The target is UPF0102 protein MXAN_3551 from Myxococcus xanthus.

Target sequence: MRRAAPAERREYGNAGEEAAVRFLEAQGWRVRDRNWTCRFGELDVVAERDDLVCFVEVRMRSTATWGDPSHSVSFAKQRRVVKAALRYLFAHDLRGRMFRFDVISVVGRGERATVDHIPGAFDAGM

Starting nanobody, numbered sequentially along its chain: EVQLVESGGGLVQPGGSLTLSCAASGFTFSNYLMAWYRQAPGKKRELVAFISRGGIIYYMDSVKGRFTISRDNAKNSVYLQMNSLRAEDTAVYYCAAIGGVYAQISWGQGTLVTVSS

All structures and outcomes here come from comparing computed predictions, not from measurements.

## Round 1: L33M

The binder's L33, in CDR1, rests against target G125. What happens if it becomes methionine?

Predicted binding stays about level, and the start remains the running best. M33 keeps that contact and reaches target M126, while binder K44 loses a hydrogen bond to target A91. Either hydrophobic side chain seems to serve.

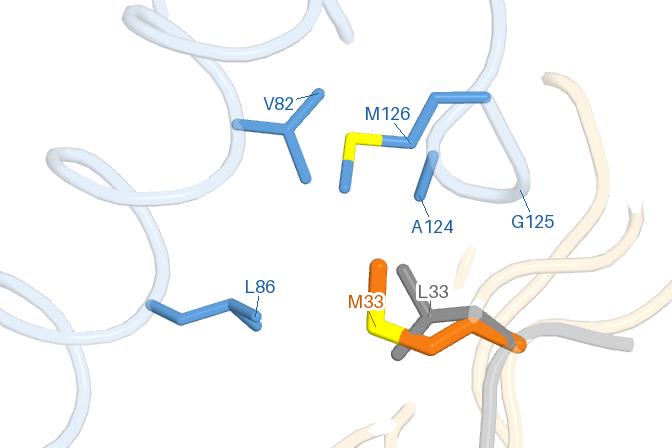
L33M, with the old side chain gray, the new one orange, and target V82, L86, A124, G125 and M126 blue. Only one of the repeated predictions is pictured each time, with dashes for its possible hydrogen bonds; the description keeps to bonds found in a majority of the models.

## Round 2: Q104R

In CDR3, Q104 hydrogen-bonds to the target's G96 backbone and lies against its M98. How does arginine compare?

The change is predicted to boost binding and joins the running best. R104 has the same partners as glutamine, so the contacts leave the gain unexplained.

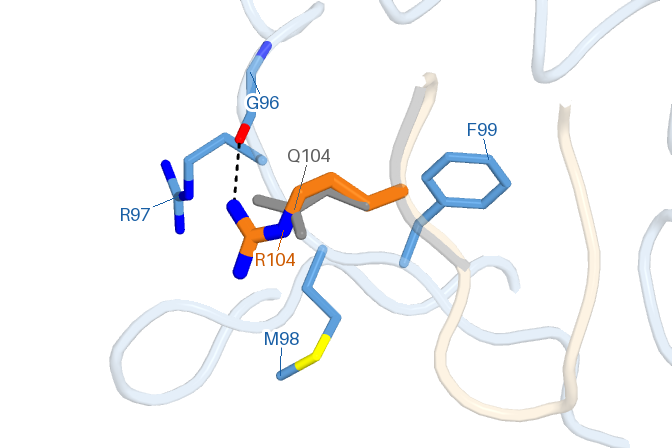
Q104R beside target G96, R97, M98 and F99.

## Round 3: R53K+G54S

In CDR2, R53 forms a salt bridge with target D123, shares a backbone hydrogen bond with G125, and leans on G125 and M126. Its neighbor G54 only grazes M126. What do lysine and serine do here?

Together they are predicted to boost binding, and both carry forward. K53 preserves arginine's contacts, S54 hydrogen-bonds to the target's M126 backbone, and binder G100 gains a backbone bond with target A124. The target's tail may be better secured, though neither change can take the credit alone.

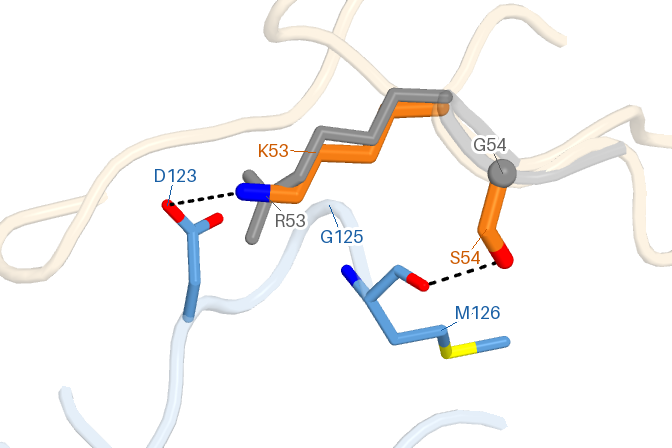
R53K+G54S with target D123, G125 and M126.

## Round 4: S54A

Binder S54 now hydrogen-bonds to the backbone of target M126. Does removing its hydroxyl matter?

Modelled binding hardly moves, and serine stays. A54 merely brushes M126, which suggests that this hydrogen bond is dispensable.

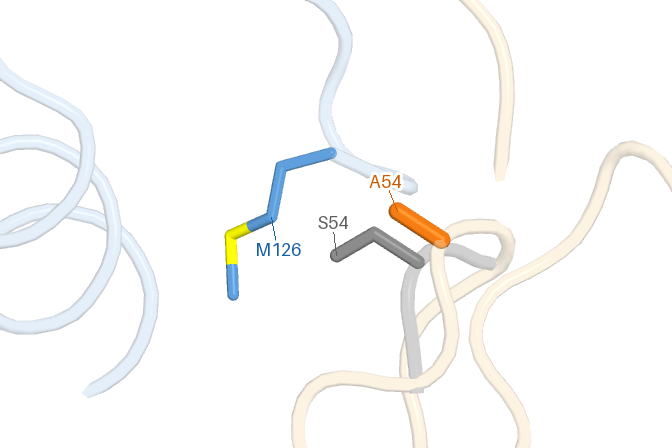
S54A next to target M126.

## Round 5: I56W

I56, in CDR2, touches target R79. What follows from putting a much larger tryptophan there?

A boost in binding is predicted, and W56 enters the running best. It spans target R79, V82, K83 and M126, although binder F50 and S52 no longer rest on M126. The broad ring probably covers more nonpolar surface on the target's helix, including the hydrocarbon stems of arginine and lysine.

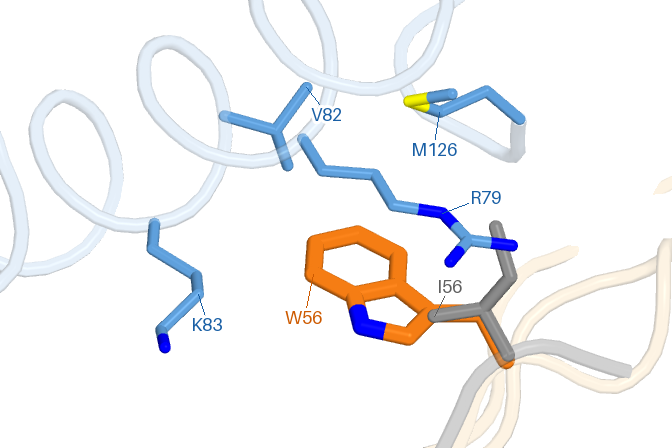
I56W among target R79, V82, K83 and M126.

## Round 6: G100E

G100, in CDR3, uses its backbone to hydrogen-bond with target D123 and A124. How does glutamate fare in its place?

It is predicted to diminish binding greatly, so glycine stays. E100 loses those bonds and scarcely meets D123. Repulsion between the acids is a plausible cause, as is a loop shape that needs glycine.

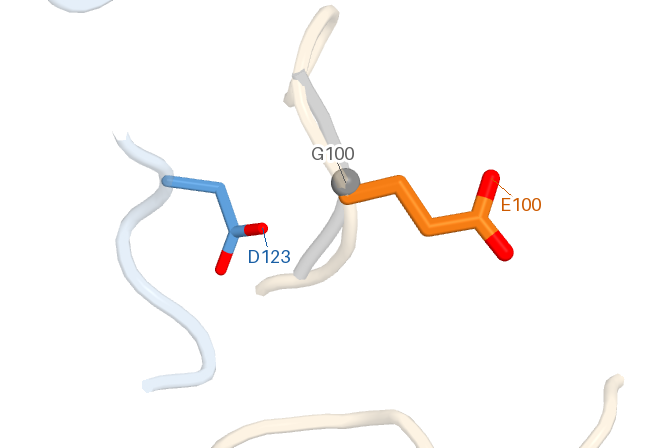
G100E near target D123.

## Round 7: N31S+K53R

N31, in CDR1, skims target G125, while binder K53 engages target D123, G125 and M126. What if the first becomes serine and the second returns to arginine?

The prediction is essentially unchanged, and neither change is kept. Both residues repeat their predecessors' contacts, though binder G100 loses its bond to target A124. Either positive residue appears adequate at 53, hinting that replacing glycine at 54 matters more in round 3, though no variant isolates that.

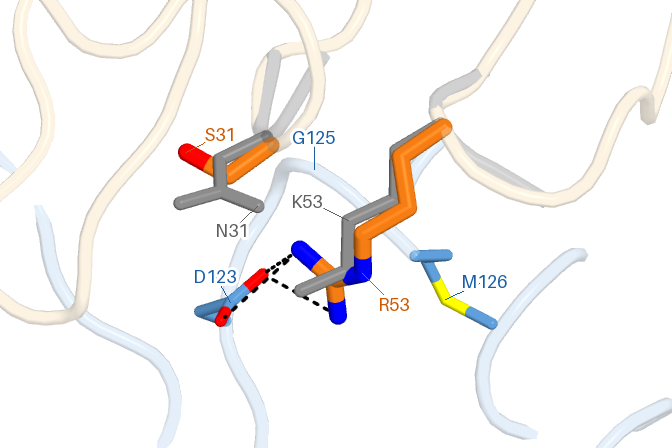
N31S+K53R with target D123, G125 and M126.

## Round 8: R104K

In the running best, binder R104 simply lies against target M98. Does lysine behave differently?

Expected binding is much the same, and arginine remains. K104 also lies against M98, so the two long, positive side chains look interchangeable.

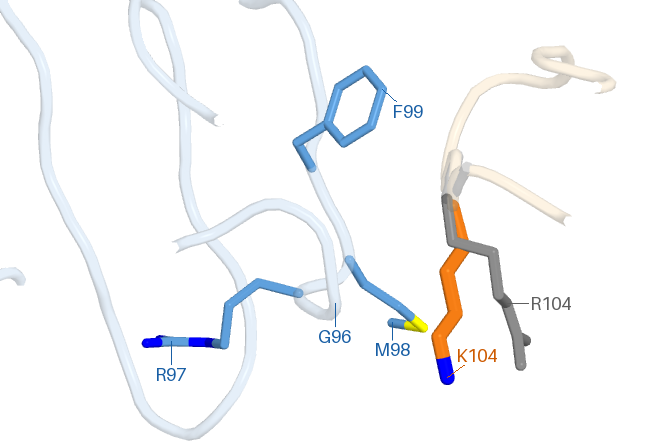
R104K alongside target G96, R97, M98 and F99.

## Round 9: A103R

A103, in CDR3, sits against the target's strand residue F99 and pairs with it backbone to backbone. What would arginine do here?

It is predicted to diminish binding sharply and is dropped. R103 keeps the F99 contacts and forms a salt bridge with target D123, but binder K53 loses its own bridge to D123 and its backbone bond to target G125. Binder L33 and S52 also shift contacts. The newcomer apparently competes for D123 and displaces the target's tail.

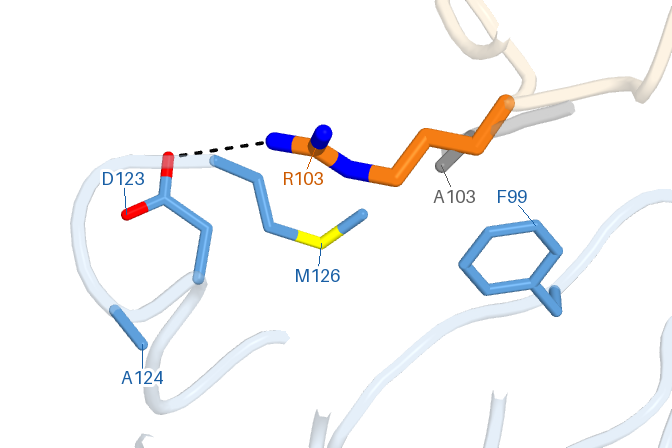
A103R with target F99, D123, A124 and M126.

## Round 10: Y32H+A103Q

Y32, in CDR1, has only glancing contact with target G125, and binder A103 pairs with target F99. How about histidine at 32 and uncharged glutamine at 103?

The pair is predicted to diminish binding greatly, and the running best stands. H32 has no stable partner. Q103 holds F99 and reaches target D123 and A124, while binder K53 loses its salt bridge and G100 its bond to A124. Histidine may contribute, but the resemblance to round 9 suggests that bulk at 103 is disruptive.

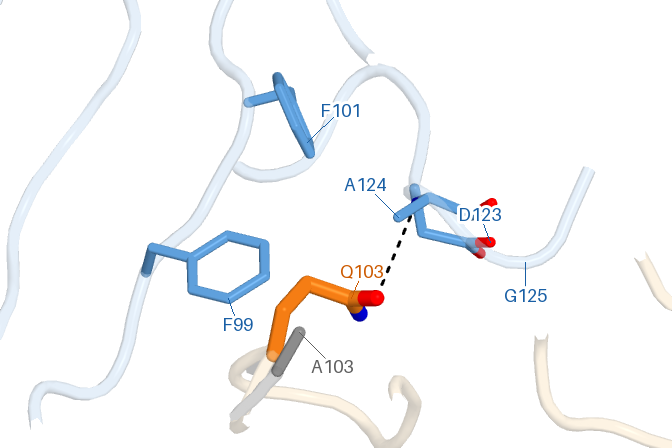
A103Q amid target F99, F101, D123, A124 and G125.

## Round 11: I98N

I98, in CDR3, nestles against target L86 and F99. What comes of making it polar?

Asparagine is predicted to diminish binding, so isoleucine stays. N98 retains F99 and hydrogen-bonds to the target's A124 backbone, but lets go of L86. The new bond probably cannot repay the lost hydrophobic contact and the cost of taking an amide out of water.

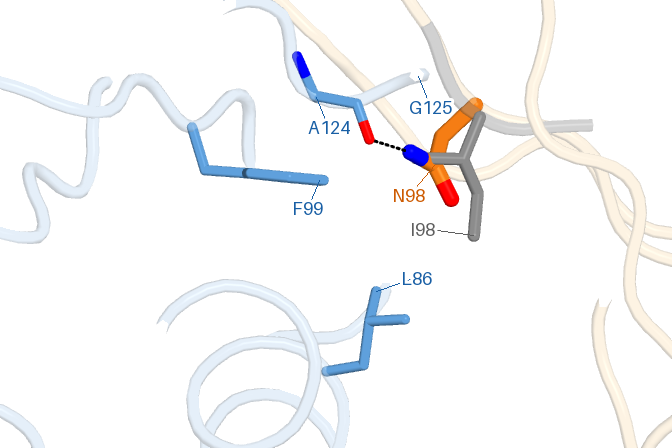
I98N with target L86, F99, A124 and G125.

## Round 12: Y102F

Y102, in CDR3, lies across target L52, M98 and R100 and hydrogen-bonds to R100. How much does its hydroxyl count?

Predicted binding holds steady without it, and tyrosine is retained. F102 covers the same residues with no hydrogen bond, so that bond seems to add little.

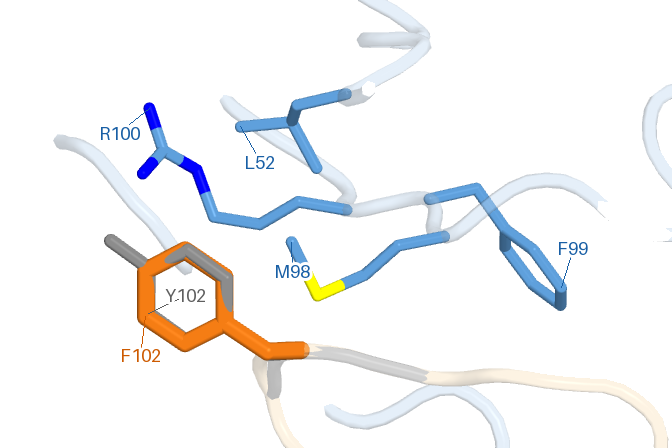
Y102F beside target L52, M98, F99 and R100.

## Round 13: Y102E

And if binder Y102 trades its whole ring, which touches target L52, M98 and R100, for an acid?

The computed result is again about even, leaving the running best as it is. E102 gives up L52 and M98 but stays against R100 and forms a salt bridge with it. Charge pairing may offset the lost packing, or this side chain may simply matter little.

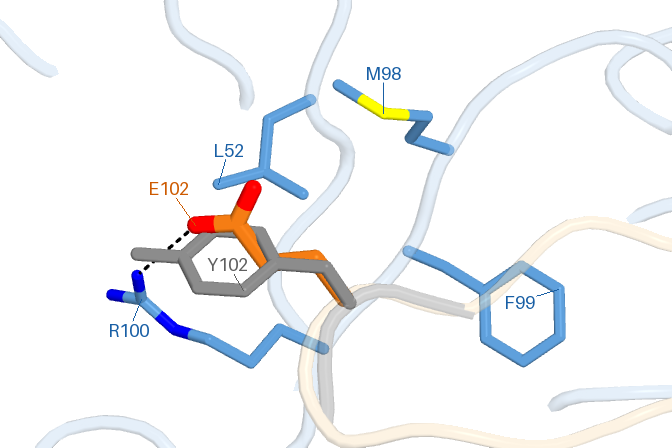
Y102E beside target L52, M98, F99 and R100.

## Round 14: L33N

Binder L33 still rests on target G125. What does asparagine, similar in size but polar, bring?

The change is predicted to diminish binding severely and is discarded. N33 meets target A124 instead, and CDR2 rearranges its contacts: F50, S52 and S54 find new partners, while F50 leaves target K83, and K53 loses its backbone bond to target G125 and its contact with M126. Since methionine is tolerated, a hydrophobic residue at 33 probably helps position the tail.

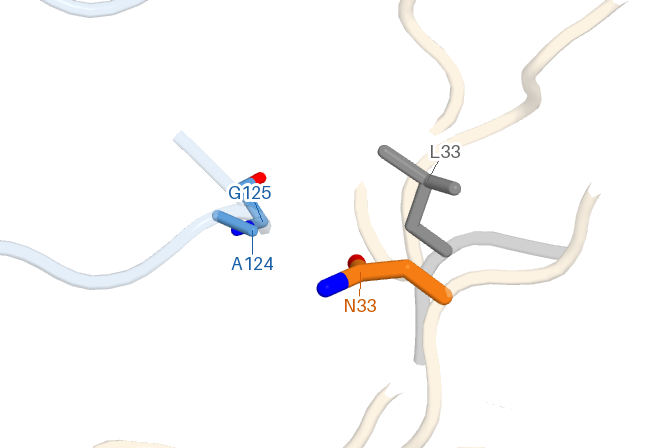
L33N near target A124 and G125.

## Round 15: I105M

I105, in CDR3, presses against target F99. How does unbranched methionine compare?

It is predicted to diminish binding, and isoleucine remains. M105 leaves F99 for target F90 and R95, while binder I98 loses touch with target L86. Shape seems to matter here as well as hydrophobicity.

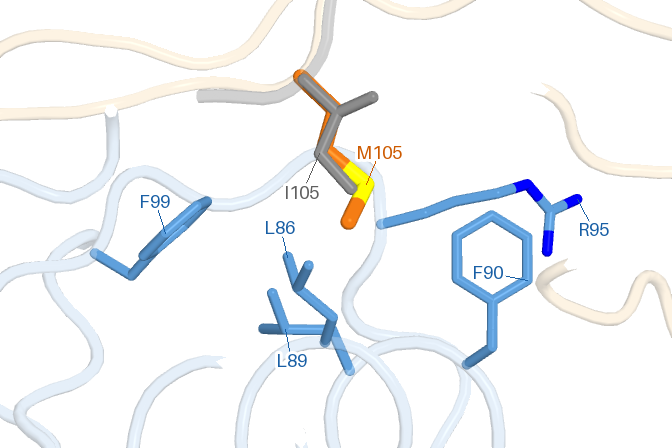
I105M among target L86, L89, F90, R95 and F99.

## Round 16: V101Y+I105V

In CDR3, V101 contacts target R100 and G120, and I105 contacts target F99. What if the first grows and the second shrinks?

The combination is predicted to diminish binding greatly, and neither change is adopted. Y101 finds no lasting partner, whereas V105 still meets F99. Binder I98 parts from target L86, and binder G100 and Y102 lose hydrogen bonds to target A124 and R100, respectively. The loop may sit less snugly, but the two changes' effects cannot be separated.

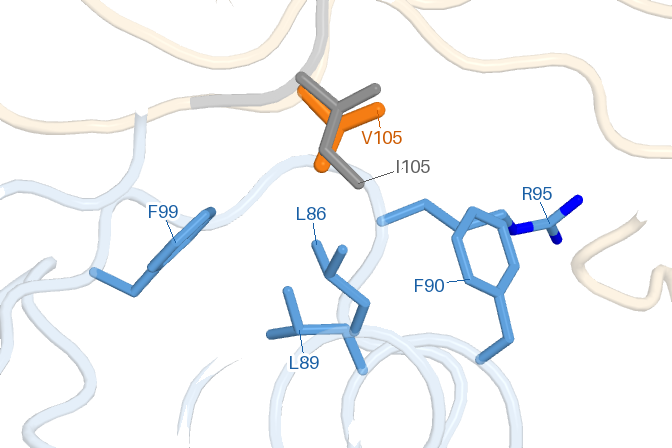
I105V among target L86, L89, F90, R95 and F99.

## The overall best

The best design is that of round 5, carrying R53K+G54S+I56W+Q104R. Together these changes are predicted to boost binding greatly over the start, and the interface is modelled with confidence.

Final sequence: EVQLVESGGGLVQPGGSLTLSCAASGFTFSNYLMAWYRQAPGKKRELVAFISKSGWIYYMDSVKGRFTISRDNAKNSVYLQMNSLRAEDTAVYYCAAIGGVYARISWGQGTLVTVSS

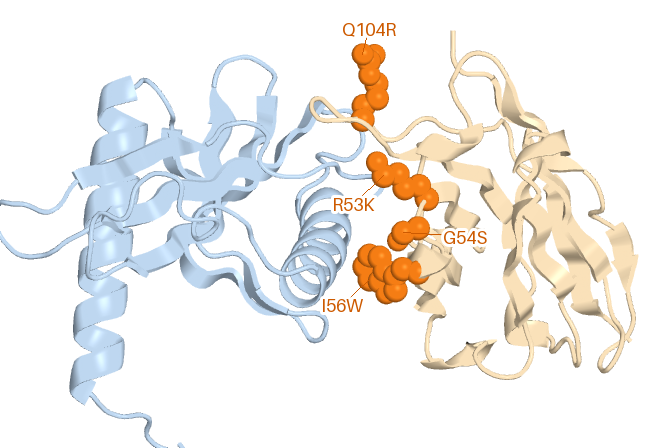
The whole final complex, with the target pale blue, the binder pale orange, and side chains that differ from the start as orange spheres.

What, then, does this target want? Along its tail, D123 to M126, the predictions favor a binder with a hydrophobic residue at 33, lysine or arginine at 53, serine or alanine at 54, and glycine at 100. Against its helix they favor tryptophan at 56, with the binder's unvaried Y37, F50, Y58 and W107 supplying further aromatic contacts.

Around the target's M98 to R100 strand, they favor isoleucine at binder positions 98 and 105, a small alanine at 103, and a long, positive residue at 104. Position 102 is permissive, and valine is the cautious choice at 101.

The predictions argue against small polar residues at 33 or 98, an acid at 100, bulk at 103 and methionine at 105, even when the replacement makes new contacts of its own.